# Fitting a minibinder to the strands and loops of ElfD

The binder covers a surface of ElfD, a probable fimbrial chaperone from Escherichia coli O157:H7, formed mainly by an N-terminal strand, a long strand from the middle of the chain and nearby loops.

Target sequence: AGKGGVGLAATRLVYSEGEEQISLGVRNTSPDVPYLIQSWVMTPDNKKSADFIITPPLFVLNPANENLLRIMYIGAPLAKDRETLFFTSVRAVPSTTKREEGNTLKIATQSVIKLFWRPKGLAYPLGEAPAKLRCTSSADMVTVSNPTPYFITLTDLKIGGKLVKNQMISPFDKYQFSLPKGAKNSSVTYRTINDYGAETPQLNCKS

Starting minibinder, 94 residues: QASTLEIDGIPFIKTEKELRELPKNIEKIMKKAKKNKSLGLKLEFETYIDGKQVKEIWRSKKDGEVYFILKGEKKAIKLTEQASLILWIVVKVN

Here is the predicted structure of the unmutated complex.
Amino acid sequence: AGKGGVGLAATRLVYSEGEEQISLGVRNTSPDVPYLIQSWVMTPDNKKSADFIITPPLFVLNPANENLLRIMYIGAPLAKDRETLFFTSVRAVPSTTKREEGNTLKIATQSVIKLFWRPKGLAYPLGEAPAKLRCTSSADMVTVSNPTPYFITLTDLKIGGKLVKNQMISPFDKYQFSLPKGAKNSSVTYRTINDYGAETPQLNCKS
Amino acid sequence: QASTLEIDGIPFIKTEKELRELPKNIEKIMKKAKKNKSLGLKLEFETYIDGKQVKEIWRSKKDGEVYFILKGEKKAIKLTEQASLILWIVVKVN
Repeated sequence: AGKGGVGLAATRLVYSEGEEQISLGVRNTSPDVPYLIQSWVMTPDNKKSADFIITPPLFVLNPANENLLRIMYIGAPLAKDRETLFFTSVRAVPSTTKREEGNTLKIATQSVIKLFWRPKGLAYPLGEAPAKLRCTSSADMVTVSNPTPYFITLTDLKIGGKLVKNQMISPFDKYQFSLPKGAKNSSVTYRTINDYGAETPQLNCKS
Repeated sequence: QASTLEIDGIPFIKTEKELRELPKNIEKIMKKAKKNKSLGLKLEFETYIDGKQVKEIWRSKKDGEVYFILKGEKKAIKLTEQASLILWIVVKVN
């Protein structure tokens, strides 16, 4: 068995409009190392968001223990027609109570997961959004259009049968891919990631 | 049922043996973090020392020392010359 470490109970978060707070579980699976946990929300430009509060923002997580982070939006109203993207960061720094640590290198982690602020009243639920993506092609490019109010992360993405790196497409936006070397054609298949962090069924992209 | 993220590895490097194995220990952390593949989890990793991003870390067979190259810099730096004793691993989840 490994030495354990710090784990998160989700790989992404949804903050729905109207919620007073959401929760994120944090656990220490180490049998003997406590961790100092520091958590905050970031904007896409990698700056701390003043519009969120996480409680507790800083604490010690003892071996084999869990704690619940509470995340609260306190900012001005956001767009009502689409999701707004944030990131939740959770730092875990191994801690010691021993006086003699002078010749010790610490390995600390920062886990960064997506946080989607989701307004009320969107026309359809996320589960319907993957099938709404549309693809167009040119001689050397494929464009994937996201006409939905949701951020859509493409996984297991194949263009002309060739695996392509994952890509998230913003609401009402598009992303242009170069046709992969050796691609048989410009056909596109993909899966997406749902609110639970699971891959959705494979789809063929329609024009 | 929501997928989970597990970051598992050795939190302290205390001995000369552990220091010499640092690149392997980092690789082990990265491999363990990827084990939940059936849930569509893809991870990106960035490594930092003293606030600067690390491009490469290795142990030299010539002198047994651990070296790293910072992003945007050409010269390799010995780990023992670094003022910070914290190696940060930033894990970005898709």

The structures and binding effects described here may be plausible, but all are computed rather than measured. Each mutant is made from and compared with the baseline, the best design so far. Residues belong to the binder unless assigned to the target.

## The paired strands and adjoining loops

Problem: What does Leu5Gln+Pro11Tyr+Leu85Asp do, changing the first strand and two loops?

Solution: The predicted effect is negative. Leu5 rests against target Leu8 and pairs with its backbone, whereas Gln5 has no lasting contact. Tyr11 loses proline's packing against target Val33 and Pro94 and its backbone bond to target Ile107. Asp85 trades packing on target Leu105 for a salt bridge to target Arg99. The binder shifts, and the lost nonpolar contacts probably outweigh the new charge pair.

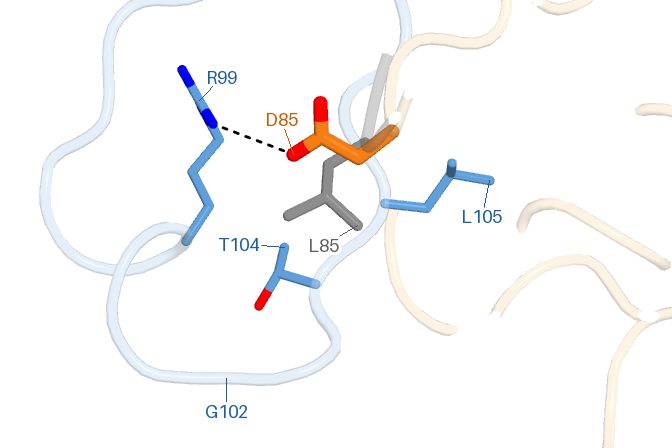
Leu85Asp, with the old side chain gray, the new one orange and target residues, including Arg99 and Leu105, blue. These views use one predicted model apiece and draw its polar contacts as dashes; the text goes by what most predictions agree on, which may be fewer bonds.

Problem: How does Ala2Trp+Pro11Asp+Phe12Asn fare in the loops flanking the first strand?

Solution: Its predicted effect is strongly negative. The mutant cannot be placed reliably, so its contacts are unknown. In the baseline, Ala2 only grazes the target, while Pro11 and Phe12 cover target Val33 and Pro94. Polar replacements may suit that nonpolar patch poorly, though the bulky tryptophan could also contribute.

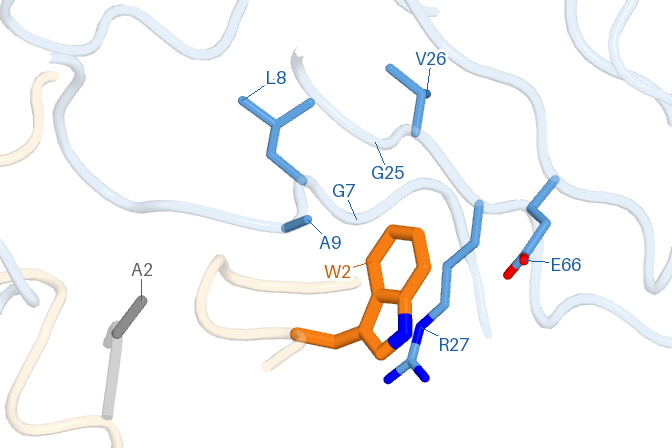
Ala2Trp near target Leu8, Ala9 and Arg27, with the old binder laid onto the new pose.

Problem: Does Asp8Leu, which removes a charge from the first strand, matter?

Solution: The predicted effect is neutral. Aspartate lies against target Gly4, which leucine merely brushes. Glycine offers no side chain for leucine to bury against, and gains at Ala2 and Ser3 come with lost packing elsewhere.

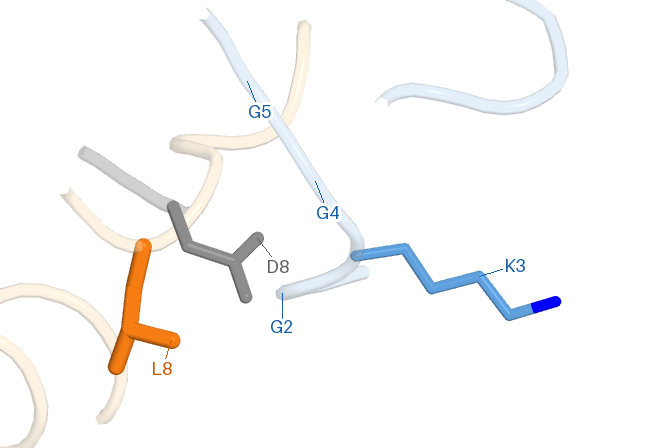
Asp8Leu beside target Lys3, Gly4 and Gly5.

Problem: What follows from Glu44Gln+Lys92Trp, in the second and fifth strands?

Solution: This pair has a negative predicted effect. Trp92 reaches target Asn46, Phe87 and Val112, where lysine only skims the valine. However, Gln44 gives up a faint contact with target Lys165, and Ile7 leaves target Thr109. Lost charge attraction may matter, but neither substitution is tested alone.

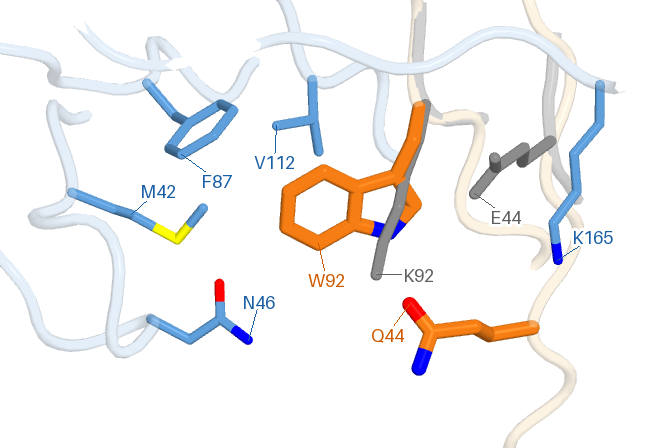
Lys92Trp and Glu44Gln with target Asn46, Phe87, Val112 and Lys165.

Problem: How do the first and fifth strands respond to Leu5Met+Val91Gln?

Solution: The predicted effect is strongly negative, and no dependable binding arrangement emerges. In the baseline, Leu5 pairs with the backbone of target Leu8, and Val91 with target Gln110 and Val112. Glutamine is more polar and less strand-favoring than valine, which could unsettle the pairing, although methionine may share the blame.

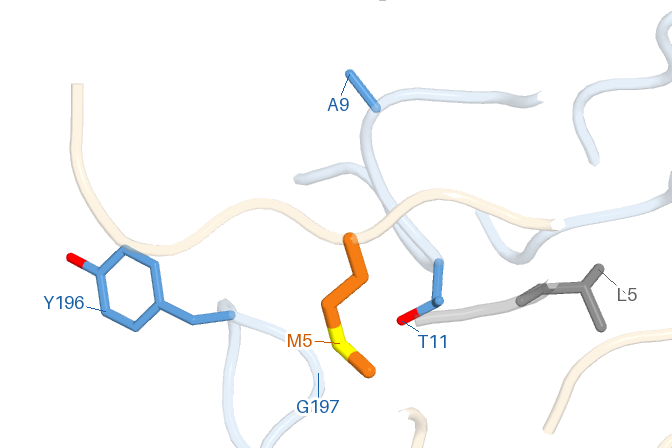
Leu5Met near target Ala9, Thr11 and Tyr196, with the old binder laid onto the new pose.

Problem: What happens when Gln1Trp+Leu85Tyr+Lys92Trp adds aromatic rings toward both ends of the chain?

Solution: The predicted effect is again strongly negative, with the binder's position left uncertain. Gln1 and Lys92 hardly meet the target in the baseline, whereas Leu85 sits against target Leu105. Crowding is a possible cause, but there are no reliable new contacts to show it.

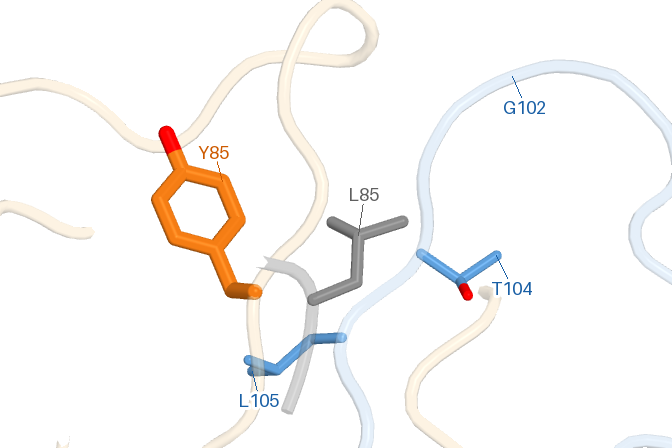
Leu85Tyr beside target Gly102, Thr104 and Leu105.

## Loops around the rim

Problem: What does Glu81Leu do in the loop before the fifth strand?

Solution: The predicted effect is strongly positive, and this mutant becomes the baseline. Glutamate has no steady partner, while leucine settles against target Asn103. Lys92 also gains packing on target Val112. An uncharged side chain is probably easier to bury at this loop because it need not shed tightly held water.

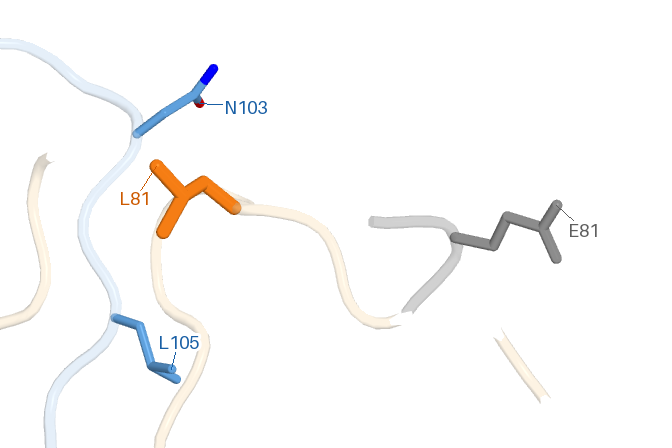
Glu81Leu near target Asn103 and Leu105, with the old binder laid onto the new pose.

Problem: How does Glu6Asn+Leu39Pro, in the first strand and a loop, compare?

Solution: The predicted effect is positive, so both substitutions carry forward. Position 6 touches the target only lightly either way. Proline, lacking an amide hydrogen, loses the backbone bond to target Glu199, while the Gly40 backbone gains a hydrogen bond to target Asn166. Proline may shape the loop favorably, but its share cannot be separated.

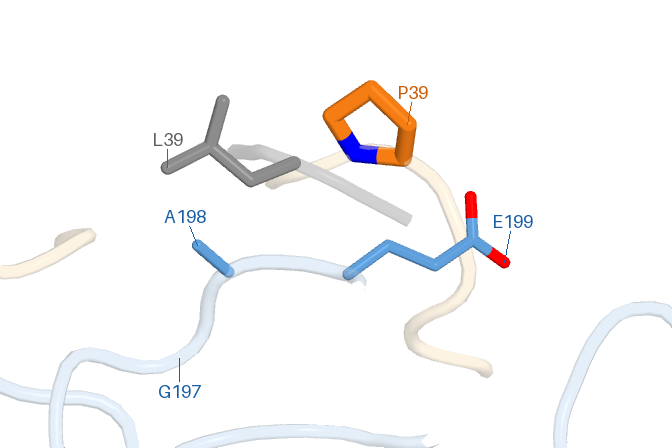
Leu39Pro beside target Gly197, Ala198 and Glu199.

Problem: What comes of the loop substitutions Ser3Ala+Pro11Ile+Lys42Thr?

Solution: Together they are predicted to be neutral, and the baseline stays. Ala3 replaces serine's hydrogen bond to target Thr11 with a backbone pairing. Ile11 moves from target Val33 and Pro94 to target Gly2 but keeps the backbone bond to target Ile107. Thr42, like lysine, leans on target Asn166. New contacts from Ile10 may offset the losses.

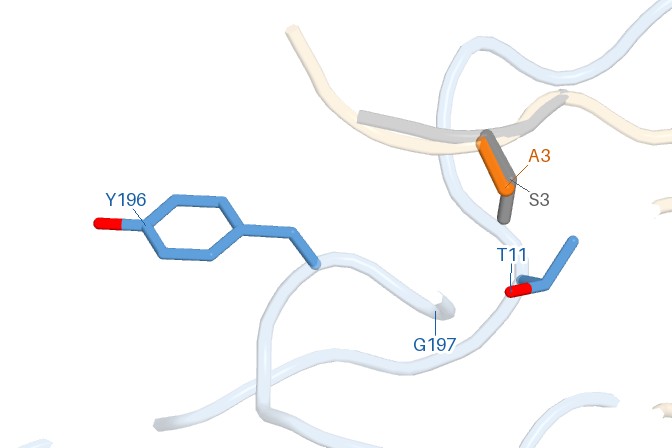
Ser3Ala with target Thr11, Tyr196 and Gly197.

Problem: What if Ser3Gly removes that side chain altogether?

Solution: The predicted effect is negligible. Serine's bonds to target Thr11 and Tyr196 give way to a backbone bond with target Ala10, suggesting that the hydroxyl is dispensable.

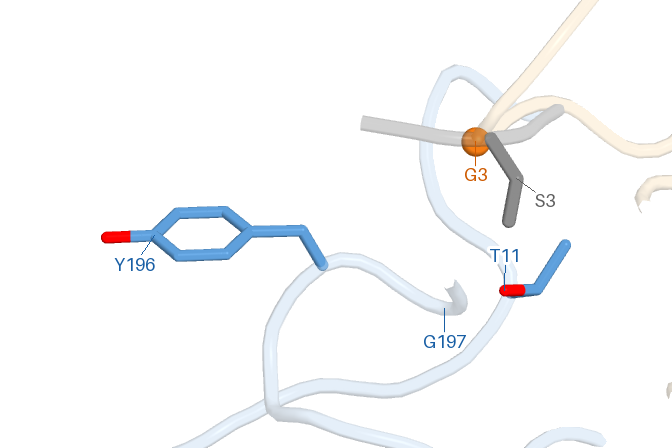
Ser3Gly with target Thr11, Tyr196 and Gly197.

Problem: How does the loop after the first strand take Gly9Thr+Ile13Trp?

Solution: Predicted binding is essentially unchanged. Thr9 keeps the backbone bond to target Gly4, adding a hydrogen bond to target Tyr35 and packing on target Ile107. Trp13 covers target Leu105 and Ile107 as isoleucine does. Contacts lost at Leu22, Ala83 and Ile86 may cancel the gains.

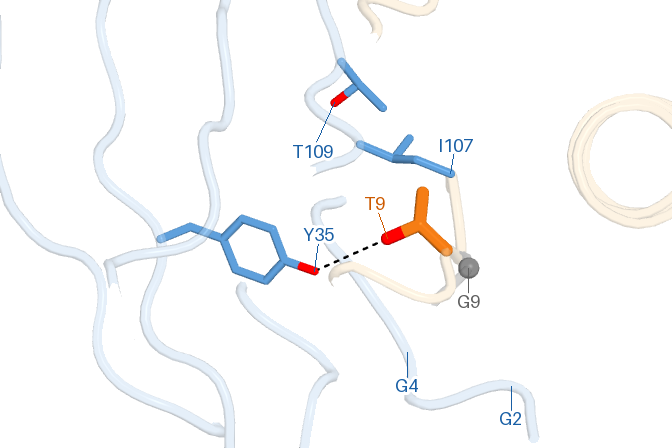
Gly9Thr among target Gly4, Tyr35 and Ile107.

Problem: Where does Pro11Ile+Leu79Ile+Leu81Ser, all in loops, leave the design?

Solution: The predicted effect is neutral. Ile11 again loses proline's packing but retains its backbone bond, and position 79 stays in glancing contact with target Leu105. Ser81 largely lets go of target Asn103. The contacts do not explain why this costs so little; perhaps removing glutamate at 81 matters more than adding leucine.

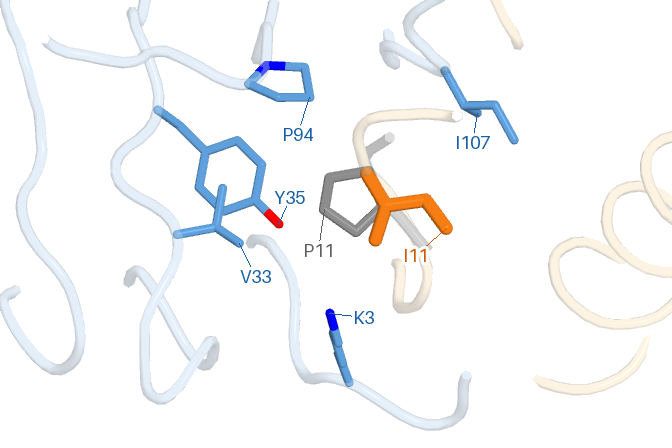
Pro11Ile near target Val33, Pro94 and Ile107.

## Polar groups along the target's strands

Problem: What does Asn25Ile+Lys42Ser+Trp88Glu do across the helix, a loop and the fifth strand?

Solution: A slightly positive predicted effect makes this the baseline. Trp88 lies across target Arg91 and Val93. Glu88 leaves the valine but forms a salt bridge with the arginine and a hydrogen bond to target Gln110. Ser42 turns packing on target Asn166 into a hydrogen bond, Ile25 just reaches target Ile107, and Glu44 gains a salt bridge to target Lys165. Better polar matching plausibly outweighs some lost packing, though no single substitution can be credited.

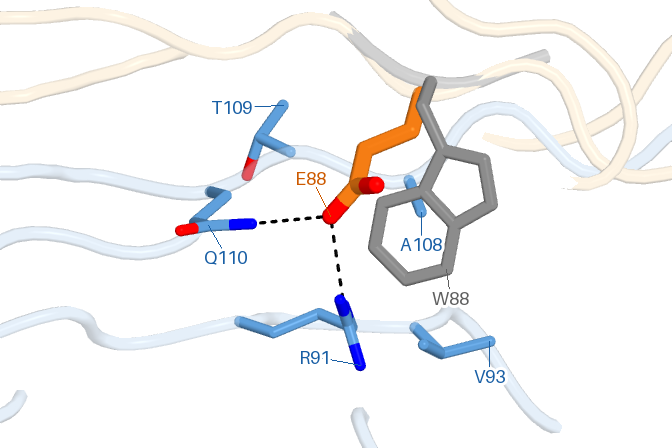
Trp88Glu with target Arg91, Val93 and Gln110.

Problem: How does Asp8Gln fare in the first strand?

Solution: It makes no appreciable predicted difference. Glutamine stays against target Gly4 but loses aspartate's hydrogen bond to the backbone of target Gly5. As with Asp8Leu, the charge appears unnecessary.

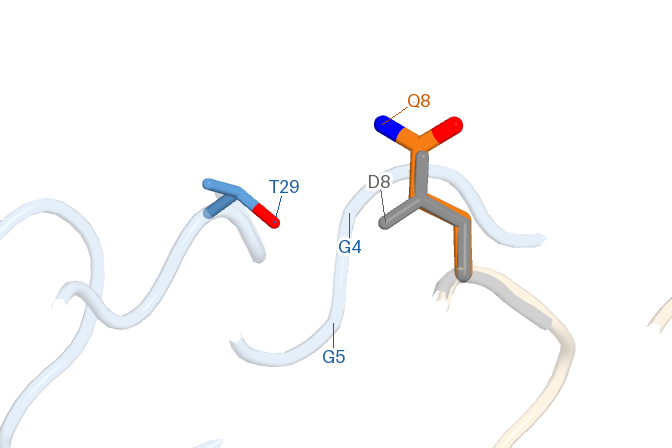
Asp8Gln near target Gly4, Gly5 and Thr29.

Problem: What does Gly9Asn do in the adjoining loop?

Solution: Its predicted effect is neutral. Asn9 preserves the pairing with target Gly4 and adds hydrogen bonds to target Tyr35 and the backbone of target Ile107, while Asp8 and Leu81 lose bonds. The new bonds may simply replace ones to water.

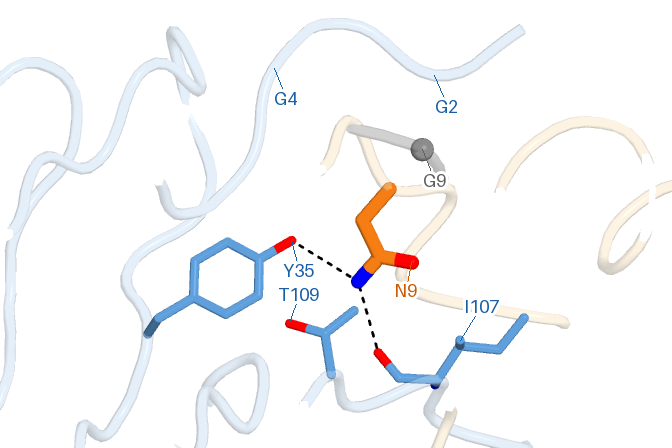
Gly9Asn among target Gly4, Tyr35 and Ile107.

## The whole interface

The best design carries Glu6Asn+Asn25Ile+Leu39Pro+Lys42Ser+Glu81Leu+Trp88Glu. Relative to the start, the predicted effect is strongly positive, and the interface is modelled with confidence.

Final sequence: QASTLNIDGIPFIKTEKELRELPKIIEKIMKKAKKNKSPGLSLEFETYIDGKQVKEIWRSKKDGEVYFILKGEKKAIKLTLQASLILEIVVKVN

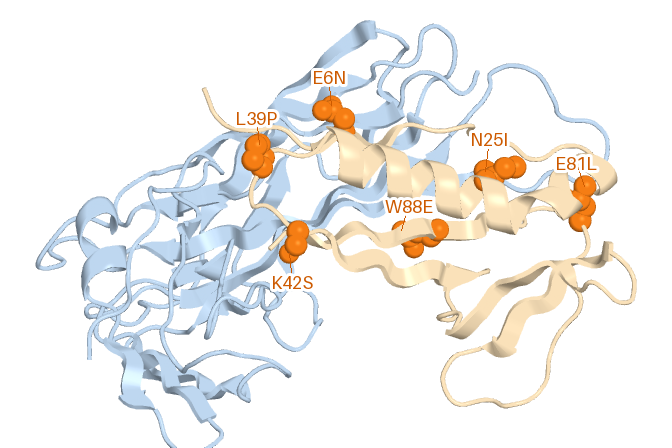
The final complex, with the target pale blue, the binder pale orange and side chains that differ from the start as orange spheres.

The predictions favor a binder that pairs backbones with both target strands: Leu5, Ile7 and Gly9 along target Gly4 to Leu8, and Leu85 to Val93 along target Lys106 to Val112. They support keeping aliphatic side chains at 5, 85 and 91, and nonpolar ones at 11 to 13 near target Val33, Pro94 and Leu105, although this evidence comes from combined substitutions.

The clearest preference is for an uncharged residue such as leucine at 81, in place of glutamate. More modest gains accompany Asn6 with Pro39, and Ile25 with a small hydrogen-bonding residue at 42 and glutamate at 88, facing target Arg91. Positions 3, 8 and 9 tolerate the changes tried. The predictions disfavor combinations that put polar residues at 5, 91 or the 11–12 pair, or large aromatics at 85 and 92, even when a larger side chain touches more of the target.